The target was a cytoplasmic protein from Gammaproteobacteria, possibly one domain of it: MSMYRLVVRRHGRLLGHFDTDVPGALAVVQEIAELLAGGESIELSLQAAEDERRWLETGPDGMRVIGREPIFRTLS
The starting binder was an antibody Fv, a VH paired with a VL, each numbered sequentially from its first residue: VH: QVQLVESGGGVVKPGGSLRVSCVVSGFTFSDYFMHWVRQAPGKGLEWVSSIDQDSSLINYAESVKGRFTISRDNAKNSLYLQMNSLRAEDTAVYYCARSDIYFESFGAMDPWGQGTLVTVSS VL: QAVVTQPPSVSGAPGQRVIISCTGSGSNSANIQGVHWYQQLPGTAPKLLIYGNSNRPSGVPDRFSGSKSGTSASLAITGLQAEDEADYYCQSLLITFRVVFGGGTKLTVL

A model of the two together, with the target as the first chain:
């Protein structure tokens, strides 16, 4: 399952990001990007996460996952 | 092995309609974005329209919006372009092309079909 | 609206190096995400030559290379050969999923 991240900057300053993994996620990204693209000096970039960083803990029953974080890469 | 074959081109009068088709084989059609790109005689490439895997994301060039409709039938491995209210400036070879959204290949079109000629003439 | 611009023509002698530029401009804040290059031999469909600024598909010789800096991308062809005579197009996908092609560059091998 792919998660997409639309990164939003203005004048080079990071404002934040919009993440989505719902069905039709790219159509959702397009909708948000079109709303934001009209803004003065808005810079948008798109990332996807198809992999994740995991933190593991050794315990009495062996290894278990105690945390996960998507690994985002810029598309194109 | 991977093939895209366009068909349905021909001569049509201004104001007329025409539907061109692209039948694909050798890959899982439903996994890919599809595009129509046209080339007027002696001119450069002009993007026309794109459609995602399940038809939820559709885009058109401003010059064709409202007149052209892209669609796909994943069960038939077929991509379509319905062209209405045709104008002389729509005269071109129409190519279909495949692309995906995977990282560095995002939006790269590979392969292309051979093209089908649409001529809009009085 | 974002526009990419290419020189209309370039030329070189066999064995030489040529560079074809692709420069983005326009007032739309949707960024050009990456640049792809196509070769179109006379009478044929375009063929993907470079994707994601600098990657070669299988079967493309390493004398074709691509690079990008800021809003400008370049295709370099070294060891120029007669069969390289073709039209070359750059292309990108905007953040809004609209596609932009450059106007094309005719390469003449002298």
């Amino acid at each position: 399952m792919s998660m997409y991240r639309l990164v939003v900057r203005r004048h080079g300053r990071l404002l934040g990001h919009f993440d989505t993994d719902v069905p039709g996620a790219l159509a959702v990204v397009q909708e948000i990007a079109e709303l934001l693209a009209g803004g003065e000096s808005i810079e948008l970039s798109l990332q996807a996460a198809e992999d994740e960083r995991r933190w593991l803990e050794t315990g009495p029953d062996g290894m278990r996952v105690i945390g996960r974080e998507p690994i985002f890469r810029t598309l194109s | 092995q991977v093939q895209l074959v366009e068909s349905g081109g021909g001569v049509v009068k201004p104001g007329g309609s025409l539907r061109v088709s692209c039948v694909v084989s050798g890959f899982t059609f439903s996994d890919y974005f599809m595009h129509w790109v046209r080339q007027a005689p002696g001119k450069g490439l002009e993007w026309v329209s794109s459609i995602d895997q399940d038809s939820s994301l559709i885009n058109y060039a401003e010059s064709v919006k409202g007149r052209f409709t892209i669609s796909r039938d994943n069960a038939k491995n077929s991509l379509y372009l319905q062209m209405n209210s045709l104008r002389a400036e729509d005269t071109a070879v129409y190519y279909c092309a495949r692309s995906d959204i995977y990282f560095e290949s995002f939006g790269a079109m590979d392969p292309w079909g051979q093209g089908t000629l649409v001529t809009v003439s009085s | 609206q974002a526009v990419v611009t290419q020189p209309p023509s370039v030329s070189g002698a066999p064995g030489q190096r040529v560079i074809i530029s692709c420069t983005g401009s326009g007032s739309n804040s949707a960024n050009i995400q990456g640049v792809h290059w196509y070769q179109q031999l006379p009478g044929t469909a375009p063929k993907l030559l470079i994707y994601g600024n600098s990657n070669r598909p299988s079967g493309v010789p390493d004398r074709f290379s691509g690079s990008k800096s800021g809003t400008s991308a370049s295709l370099a062809i070294t060891g120029l050969q007669a069969e390289d005579e073709a039209d070359y197009y750059c292309q990108s996908l905007l953040i809004t999923f609209r596609v932009v092609f450059g106007g094309g560059t005719k390469l003449t091998v002298l």
Everything said here about structure or binding rests on computational prediction; none of it was measured.

The first round put two neighboring CDR-H2 mutations into VH, Ser56Arg/Leu57Met. Following Ser56Arg/Leu57Met, the complex with the target was predicted to be more stable than the start, and the pair became the running best. Ser56 had only grazed the target's Gly24 and Ala27, whereas Arg56 packed against Pro23 and its side chain hydrogen-bonded to that residue's backbone. Met57 kept Leu57's contacts with Leu26, Ala27 and Gln30. The longer, polar Arg56 probably helped by reaching more of the target, but the two mutations were not separated, and some backbone hydrogen bonds from CDR-H3 to Ser76 were lost.

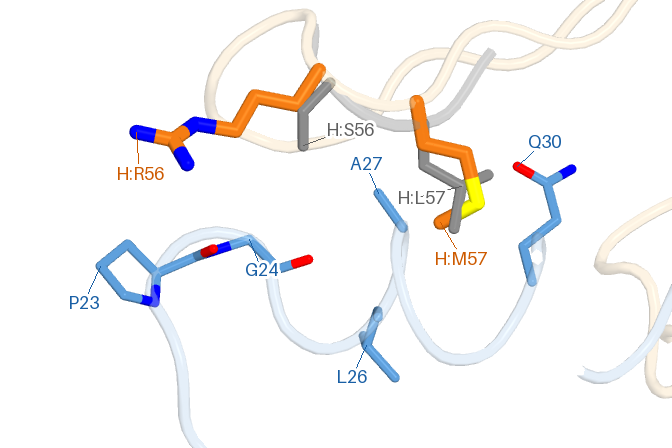
VH Ser56Arg/Leu57Met, with the old side chains in gray, the new ones in orange and the target's Pro23, Gly24, Leu26, Ala27 and Gln30 in blue. Dashes in these pictures mark polar contacts in a single prediction; the description keeps to bonds found in a majority of the models.

The second round combined VH Phe33Val in CDR-H1 with VL Thr96Ser in CDR-L3. What Phe33Val/Thr96Ser was predicted to do to binding was weaken it severely, so the running best stood. In that design Phe33 packed on the target's Leu26, while Thr96 packed on Ala33 and Glu34 and its backbone hydrogen-bonded to Gln30. The variant's modelled pose was too uncertain to show what replaced these contacts. Both new side chains are smaller, which may have cost packing, though the shares of the two cannot be told apart.

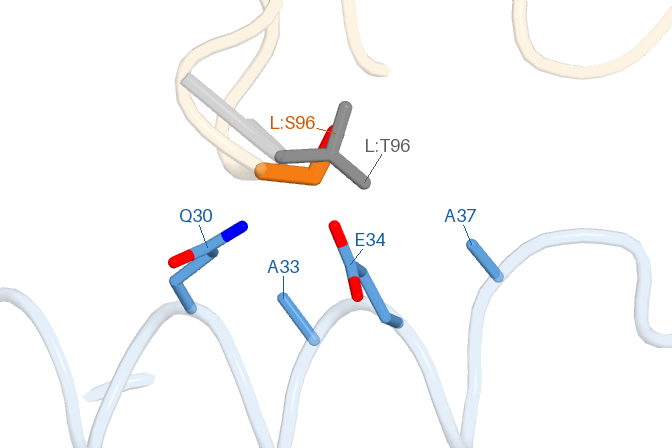
VL Thr96Ser, with the target's Gln30, Ala33, Glu34 and Ala37.

Next came VH Asn59Leu and Phe103Leu with VL Thr96Arg. Mutant: Asn59Leu/Phe103Leu/Thr96Arg; predicted classification: strongly affinity-reducing. It was not carried forward. Asn59 had hydrogen-bonded to the target's Gln30, and Phe103, in CDR-H3, had packed across Ala48, Glu50, Arg73 and Leu75. Thr96 held the same contacts as before. No trustworthy pose emerged for the variant, so its new contacts are unknown. Losing the broad aromatic face of Phe103 is one plausible cause among three changes.

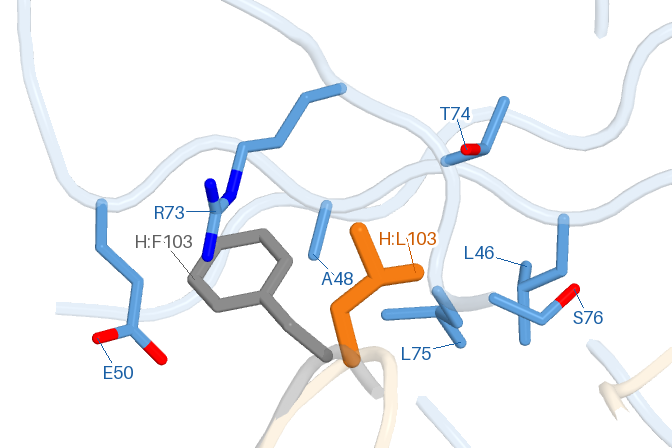
VH Phe103Leu, the variant laid onto the earlier design's pose, with the target's Leu46, Ala48, Glu50, Arg73, Thr74, Leu75 and Ser76.

The fourth round tested VH Glu104Pro with VL Gln33Tyr. In the Glu104Pro/Gln33Tyr variant, recognition of the target was predicted to be far poorer, and the running best was kept. Glu104 had paired backbone to backbone with the target's Leu75. Gln33, in CDR-L1, had only light contact with Leu44, Ser45, Leu46 and Ser76. The model could not place the variant reliably. Tyrosine is much bulkier than glutamine and may have been hard to fit there, but the proline could equally have been responsible.

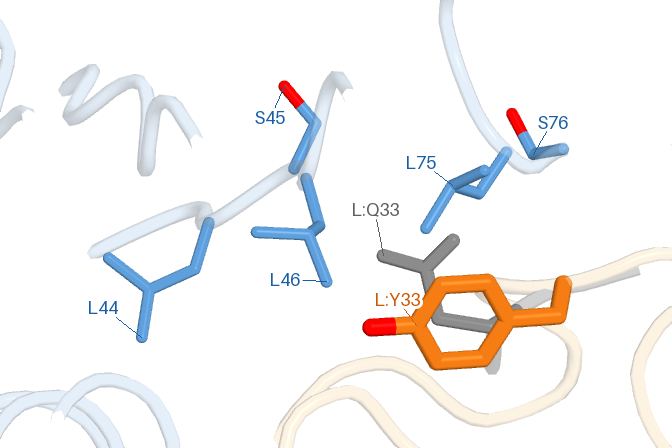
VL Gln33Tyr, with the target's Leu44, Ser45, Leu46, Leu75 and Ser76.

Three aromatic residues were then changed at once: VH Phe103Val and Phe106Ser, and VL Phe97Tyr. Should Phe103Val/Phe106Ser/Phe97Tyr be made, recognition of the target would be expected to deteriorate greatly; the running best did not move. Phe103 covered the target's Ala48, Glu50, Arg73 and Leu75, Phe106 packed on Leu26 and Leu75, and Phe97 lay against Leu26, Val29 and Gln30. The variant's own contacts could not be read with confidence. Two of the three rings were lost outright, which probably stripped away nonpolar packing.

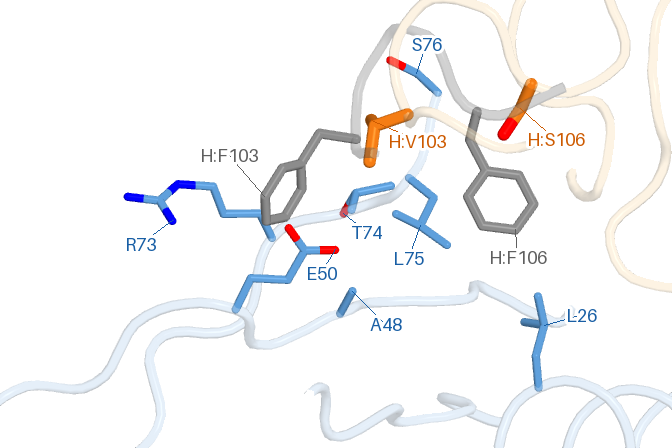
VH Phe103Val/Phe106Ser, with the target's Leu26, Ala48, Glu50, Arg73, Thr74, Leu75 and Ser76.

The sixth round joined VH Phe103Gln to VL Gln33Tyr and Thr96Ile. Following Phe103Gln/Gln33Tyr/Thr96Ile, the complex with the target was predicted to be much less stable, and the design was dropped. The positions were familiar: Phe103 on the patch from Ala48 to Leu75, Gln33 lightly placed near Leu46, and Thr96 beside Ala33 and Glu34. Once more the predicted pose was unreliable. Glutamine is polar and has no ring, so it was probably a poor stand-in for Phe103, but the other two changes may have contributed.

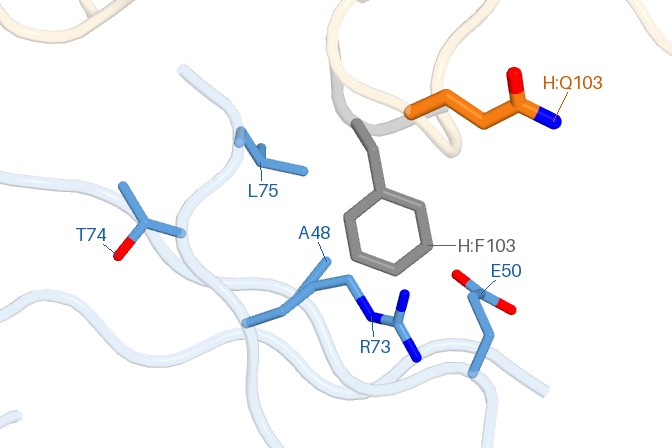
VH Phe103Gln, with the target's Ala48, Glu50, Arg73, Thr74 and Leu75.

VH Met57Leu and Phe103Gly were next paired with VL Asn53Asp, in CDR-L2. What Met57Leu/Phe103Gly/Asn53Asp was predicted to do to binding was weaken it, and the running best stayed in place. Leu57 kept Met57's contacts with the target's Leu26, Ala27 and Gln30. Gly103 held no steady contact, and Asp53 lost Asn53's slight touch on Ser76. Elsewhere, Asn59 gave up its hydrogen bond to Gln30. The missing side chain at position 103 is the likeliest reason, though the three mutations were not tested apart.

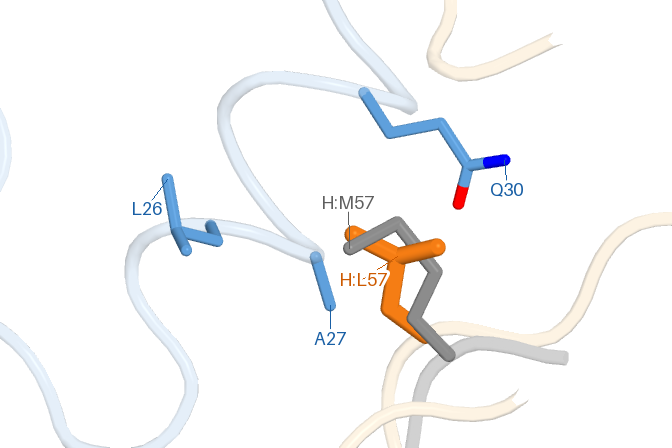
VH Met57Leu, with the target's Leu26, Ala27 and Gln30.

A single VL mutation followed, Gln33Leu. Mutant: Gln33Leu; predicted classification: affinity-neutral. The running best was therefore left unchanged. Where Gln33 had touched the target lightly, Leu33 packed on Leu46. VL Asn31 gained a side-chain hydrogen bond to the backbone of Ile42, VL Phe97 reached Leu46, and VL Arg98 formed a salt bridge with Glu34. These gains did not translate into a predicted advantage, and the contacts do not explain why.

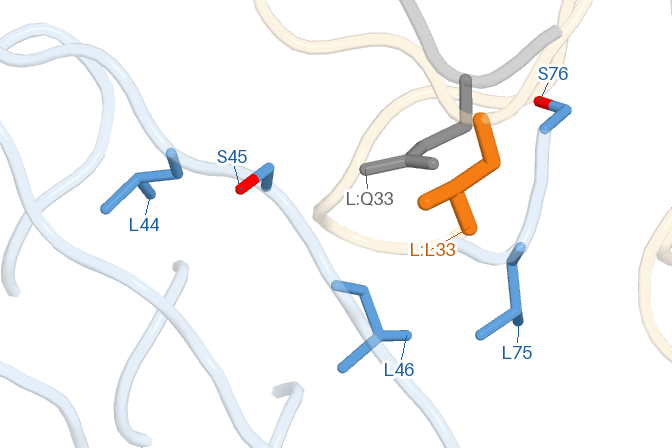
VL Gln33Leu, with the target's Leu44, Ser45, Leu46, Leu75 and Ser76.

The ninth round cut a CDR-H3 side chain back to hydrogen with VH Tyr102Gly. In the Tyr102Gly variant, recognition of the target was predicted to be better, and it became the running best. Tyr102 had barely met the target's Glu50, and Gly102 made only slight contact with Leu75 and Ser76. Around it, Phe103 regained a backbone-to-backbone hydrogen bond with Ser76, VL Asn31 packed on Leu44, and VL Gln33 gained a side-chain hydrogen bond to the backbone of Leu75. Removing a bulky ring that contributed little may have let its neighbors settle closer.

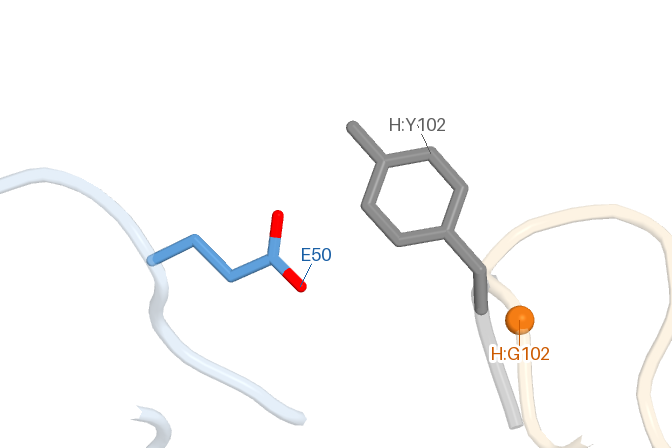
VH Tyr102Gly, with the target's Glu50.

VL Gly34Thr then added a side chain in CDR-L1. Should Gly34Thr be made, recognition of the target would be expected to deteriorate; the Tyr102Gly design was retained. Both Gly34 and Thr34 only skimmed the target's Ser76, so the direct contact hardly changed. The losses were nearby: Asn31 no longer packed on Leu44, and Gln33 lost its hydrogen bond to the backbone of Leu75. The added bulk may have pushed this loop out of its preferred fit.

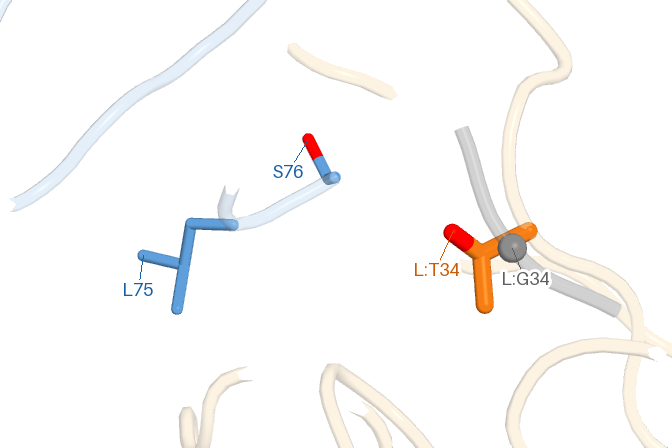
VL Gly34Thr, with the target's Leu75 and Ser76.

Round eleven carried VH Phe33Val and Phe106Leu with VL Gly52Glu. Following Phe33Val/Phe106Leu/Gly52Glu, the complex with the target was predicted to be much less stable, so nothing was carried forward. Phe33 had packed on the target's Leu26, and Phe106 on Leu46, Leu75 and Ser76; Gly52 had just brushed Ser76. The replacement contacts could not be modelled dependably. The loss of two aromatic rings fits the result, but the new charge at position 52 cannot be excluded.

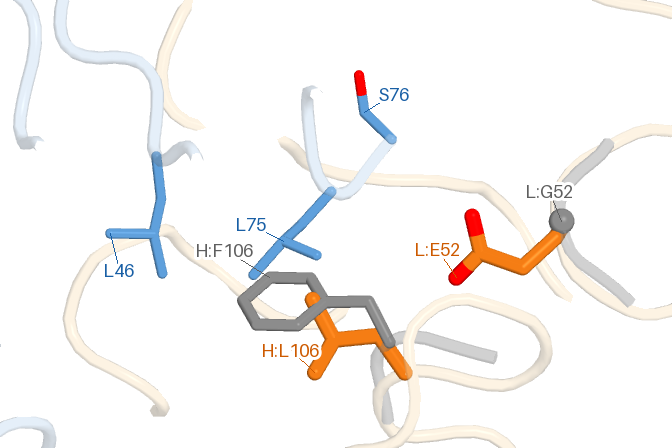
VH Phe106Leu and VL Gly52Glu, with the target's Leu46, Leu75 and Ser76.

VL Gln33Leu returned, now with VH Arg56Phe. What Arg56Phe/Gln33Leu was predicted to do to binding was leave it much as it was, and the running best was kept. Phe56 packed on the target's Gly24, as Arg56 had. Gln33 had packed on Ser45 and Leu46 and hydrogen-bonded through its side chain to the backbones of Leu46 and Leu75. Leu33 kept only the Leu46 packing, adding a hydrogen bond from its own backbone to Ser76. The greasier side chain may have offset the lost polar contacts.

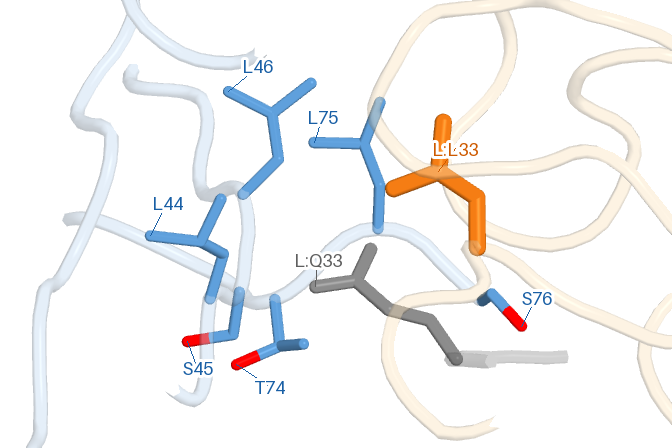
VL Gln33Leu, with the target's Leu44, Ser45, Leu46, Thr74, Leu75 and Ser76.

Three VH mutations came next: Met57Trp, Gly102Leu and Glu104Ser. Mutant: Met57Trp/Gly102Leu/Glu104Ser; predicted classification: strongly affinity-reducing. The running best held. Met57 had packed on the target's Leu26, Ala27 and Gln30, while Gly102 and Glu104 had only marginal contact near Ser76. The variant gave no dependable pose. Tryptophan and leucine are both larger than what they replaced, so crowding is a reasonable suspicion, but no single mutation can be blamed.

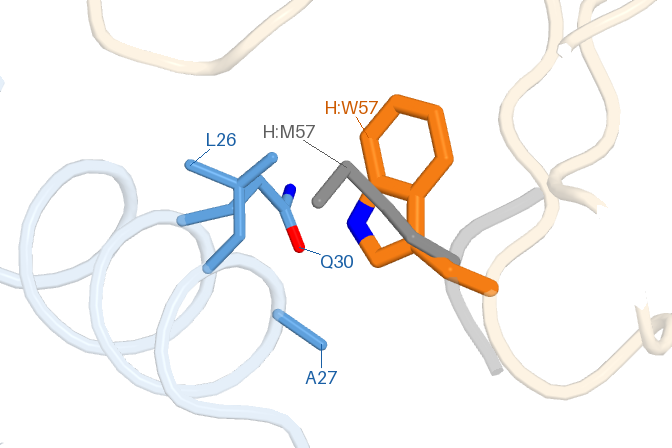
VH Met57Trp, with the target's Leu26, Ala27 and Gln30.

VH Phe103Arg was tested alone. In the Phe103Arg variant, recognition of the target was predicted to be poorer, and the mutation was not kept. Phe103 had packed on the target's Ala48, Glu50, Arg73 and Leu75. Arg103 kept a backbone-to-backbone hydrogen bond with Ser76 and packed on Arg73, Thr74 and Leu75, but lost Ala48 and Glu50. It also set its positive charge close to that of Arg73, and this repulsion probably contributed to the loss.

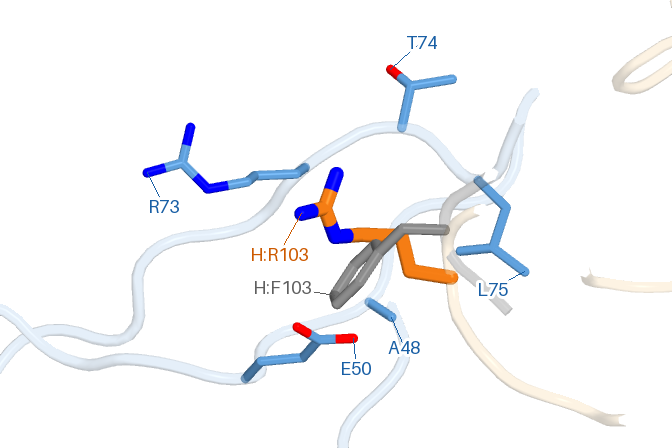
VH Phe103Arg, with the target's Ala48, Glu50, Arg73, Thr74 and Leu75.

The fifteenth round changed two CDR-L1 residues, VL Ala30His and Gln33Asp. Should Ala30His/Gln33Asp be made, recognition of the target would be expected to deteriorate, so the running best was unaltered. His30 gained a good deal, packing on the target's Ala37, Ile42, Glu43 and Leu44 and hydrogen-bonding to the backbone of Ile42. Asp33, however, packed only on Ser76, giving up Gln33's contacts with Ser45, Leu46 and Leu75. Aspartate is shorter and charged, which may have outweighed the histidine's gains.

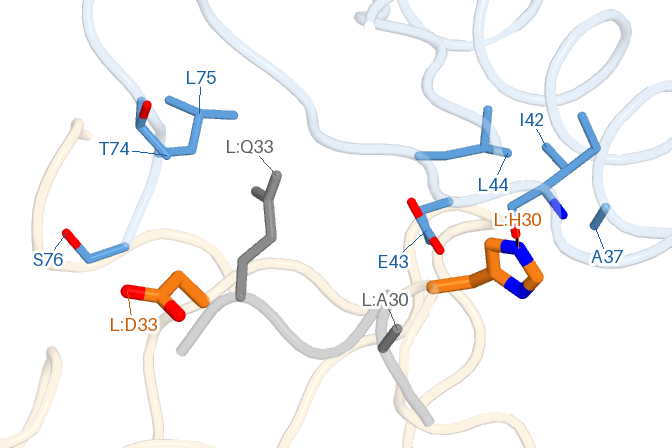
VL Ala30His/Gln33Asp, with the target's Ala37, Ile42, Glu43, Leu44, Thr74, Leu75 and Ser76.

VH Phe106Ile followed as a single mutation. Following Phe106Ile, the complex with the target was predicted to be less stable, and Phe106 was retained. Ile106 still packed on the target's Leu75 and Ser76 but no longer on Leu46. VL Phe97 picked up Leu46 instead, while VL Gln33 lost its hydrogen bond to the backbone of Leu75. Isoleucine is nonpolar too, so the smaller, ringless shape is the likelier fault.

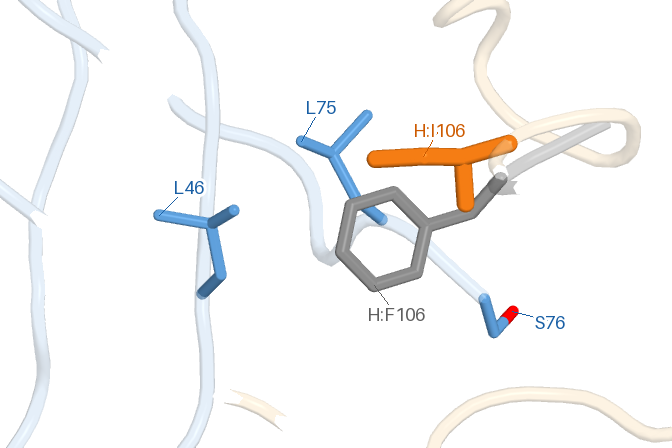
VH Phe106Ile, with the target's Leu46, Leu75 and Ser76.

The next round joined VH Asn59Phe to VL Asn31Thr and Ile95Pro. What Asn59Phe/Asn31Thr/Ile95Pro was predicted to do to binding was strengthen it, and the triple mutant became the running best. Phe59 exchanged Asn59's hydrogen bond to the target's Gln30 for packing on the same residue. Thr31 packed on Glu43 and Leu44, giving up Asn31's hydrogen bond to the Leu44 backbone. Pro95 kept Leu44 and Leu46 but let go of Ser45. More nonpolar surface may have helped overall, but the benefit belongs to the set, not to any one member.

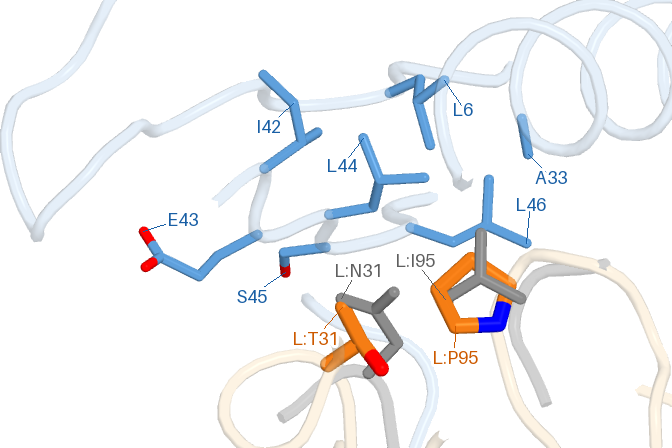
VL Asn31Thr/Ile95Pro, with the target's Leu6, Ala33, Ile42, Glu43, Leu44, Ser45 and Leu46.

Round eighteen tested VL Ser27Leu, at the edge of CDR-L1. Mutant: Ser27Leu; predicted classification: strongly affinity-reducing. The triple mutant remained the running best. Ser27 had only grazed the target's Ile42, and Leu27 made no steady contact. VH Phe33 also lost its packing on Leu26. These small changes do not account for so large a predicted drop.

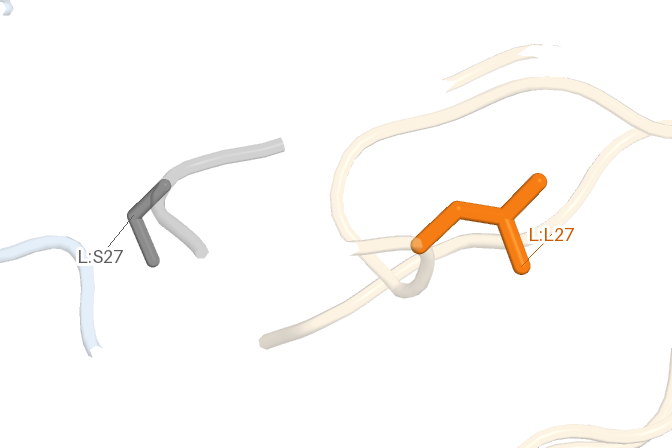
VL Ser27Leu, the old binder laid onto the new pose, with no target residue close enough to be drawn.

That was the last round, and the overall best was the design carrying VH Ser56Arg, Leu57Met, Asn59Phe and Tyr102Gly with VL Asn31Thr and Ile95Pro. It was predicted to bind far better than the start: VH: QVQLVESGGGVVKPGGSLRVSCVVSGFTFSDYFMHWVRQAPGKGLEWVSSIDQDSRMIFYAESVKGRFTISRDNAKNSLYLQMNSLRAEDTAVYYCARSDIGFESFGAMDPWGQGTLVTVSS VL: QAVVTQPPSVSGAPGQRVIISCTGSGSNSATIQGVHWYQQLPGTAPKLLIYGNSNRPSGVPDRFSGSKSGTSASLAITGLQAEDEADYYCQSLLPTFRVVFGGGTKLTVL

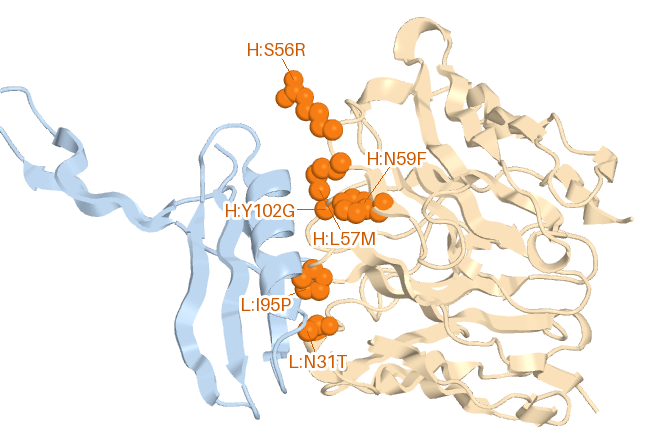
The whole final complex, target in pale blue and binder in pale orange, with the side chains that differ from the start as orange spheres.

For this target, the predictions favored a largely nonpolar, aromatic binding surface around Leu26, Leu46 and Leu75. VH Phe103 and Phe106 carried much of it. Arginine at 103 and isoleucine at 106 each weakened predicted binding on their own, and every other replacement there failed in company, so both positions seem to want phenylalanine. VH Phe33 and VL Phe97 are best left alone too, though they were changed only alongside other residues.

In CDR-H2, a flexible nonpolar side chain at 57 suited Leu26, Ala27 and Gln30; methionine sits in the best design, leucine made the same contacts, and tryptophan appeared only in a failed combination. Position 59 accepted phenylalanine within a favorable set, while leucine there fell in an unfavorable one. At 56, arginine and phenylalanine looked interchangeable, with the caveat that phenylalanine was tested beside another mutation.

VL Thr96 is worth keeping for its backbone hydrogen bond to Gln30 and its packing on Ala33, since all three variants that changed it did far worse, always with other mutations present. VL position 33 tolerated glutamine or leucine; tyrosine and aspartate appeared only in weakened combinations. Small residues were favored at VH 102 and VL 34, where glycine beat tyrosine and threonine respectively, and VL Ser27 should not become leucine. Above all, the predictions advise against trimming the aromatic core, placing positive charge beside Arg73, or adding bulk where the binder only skims the target.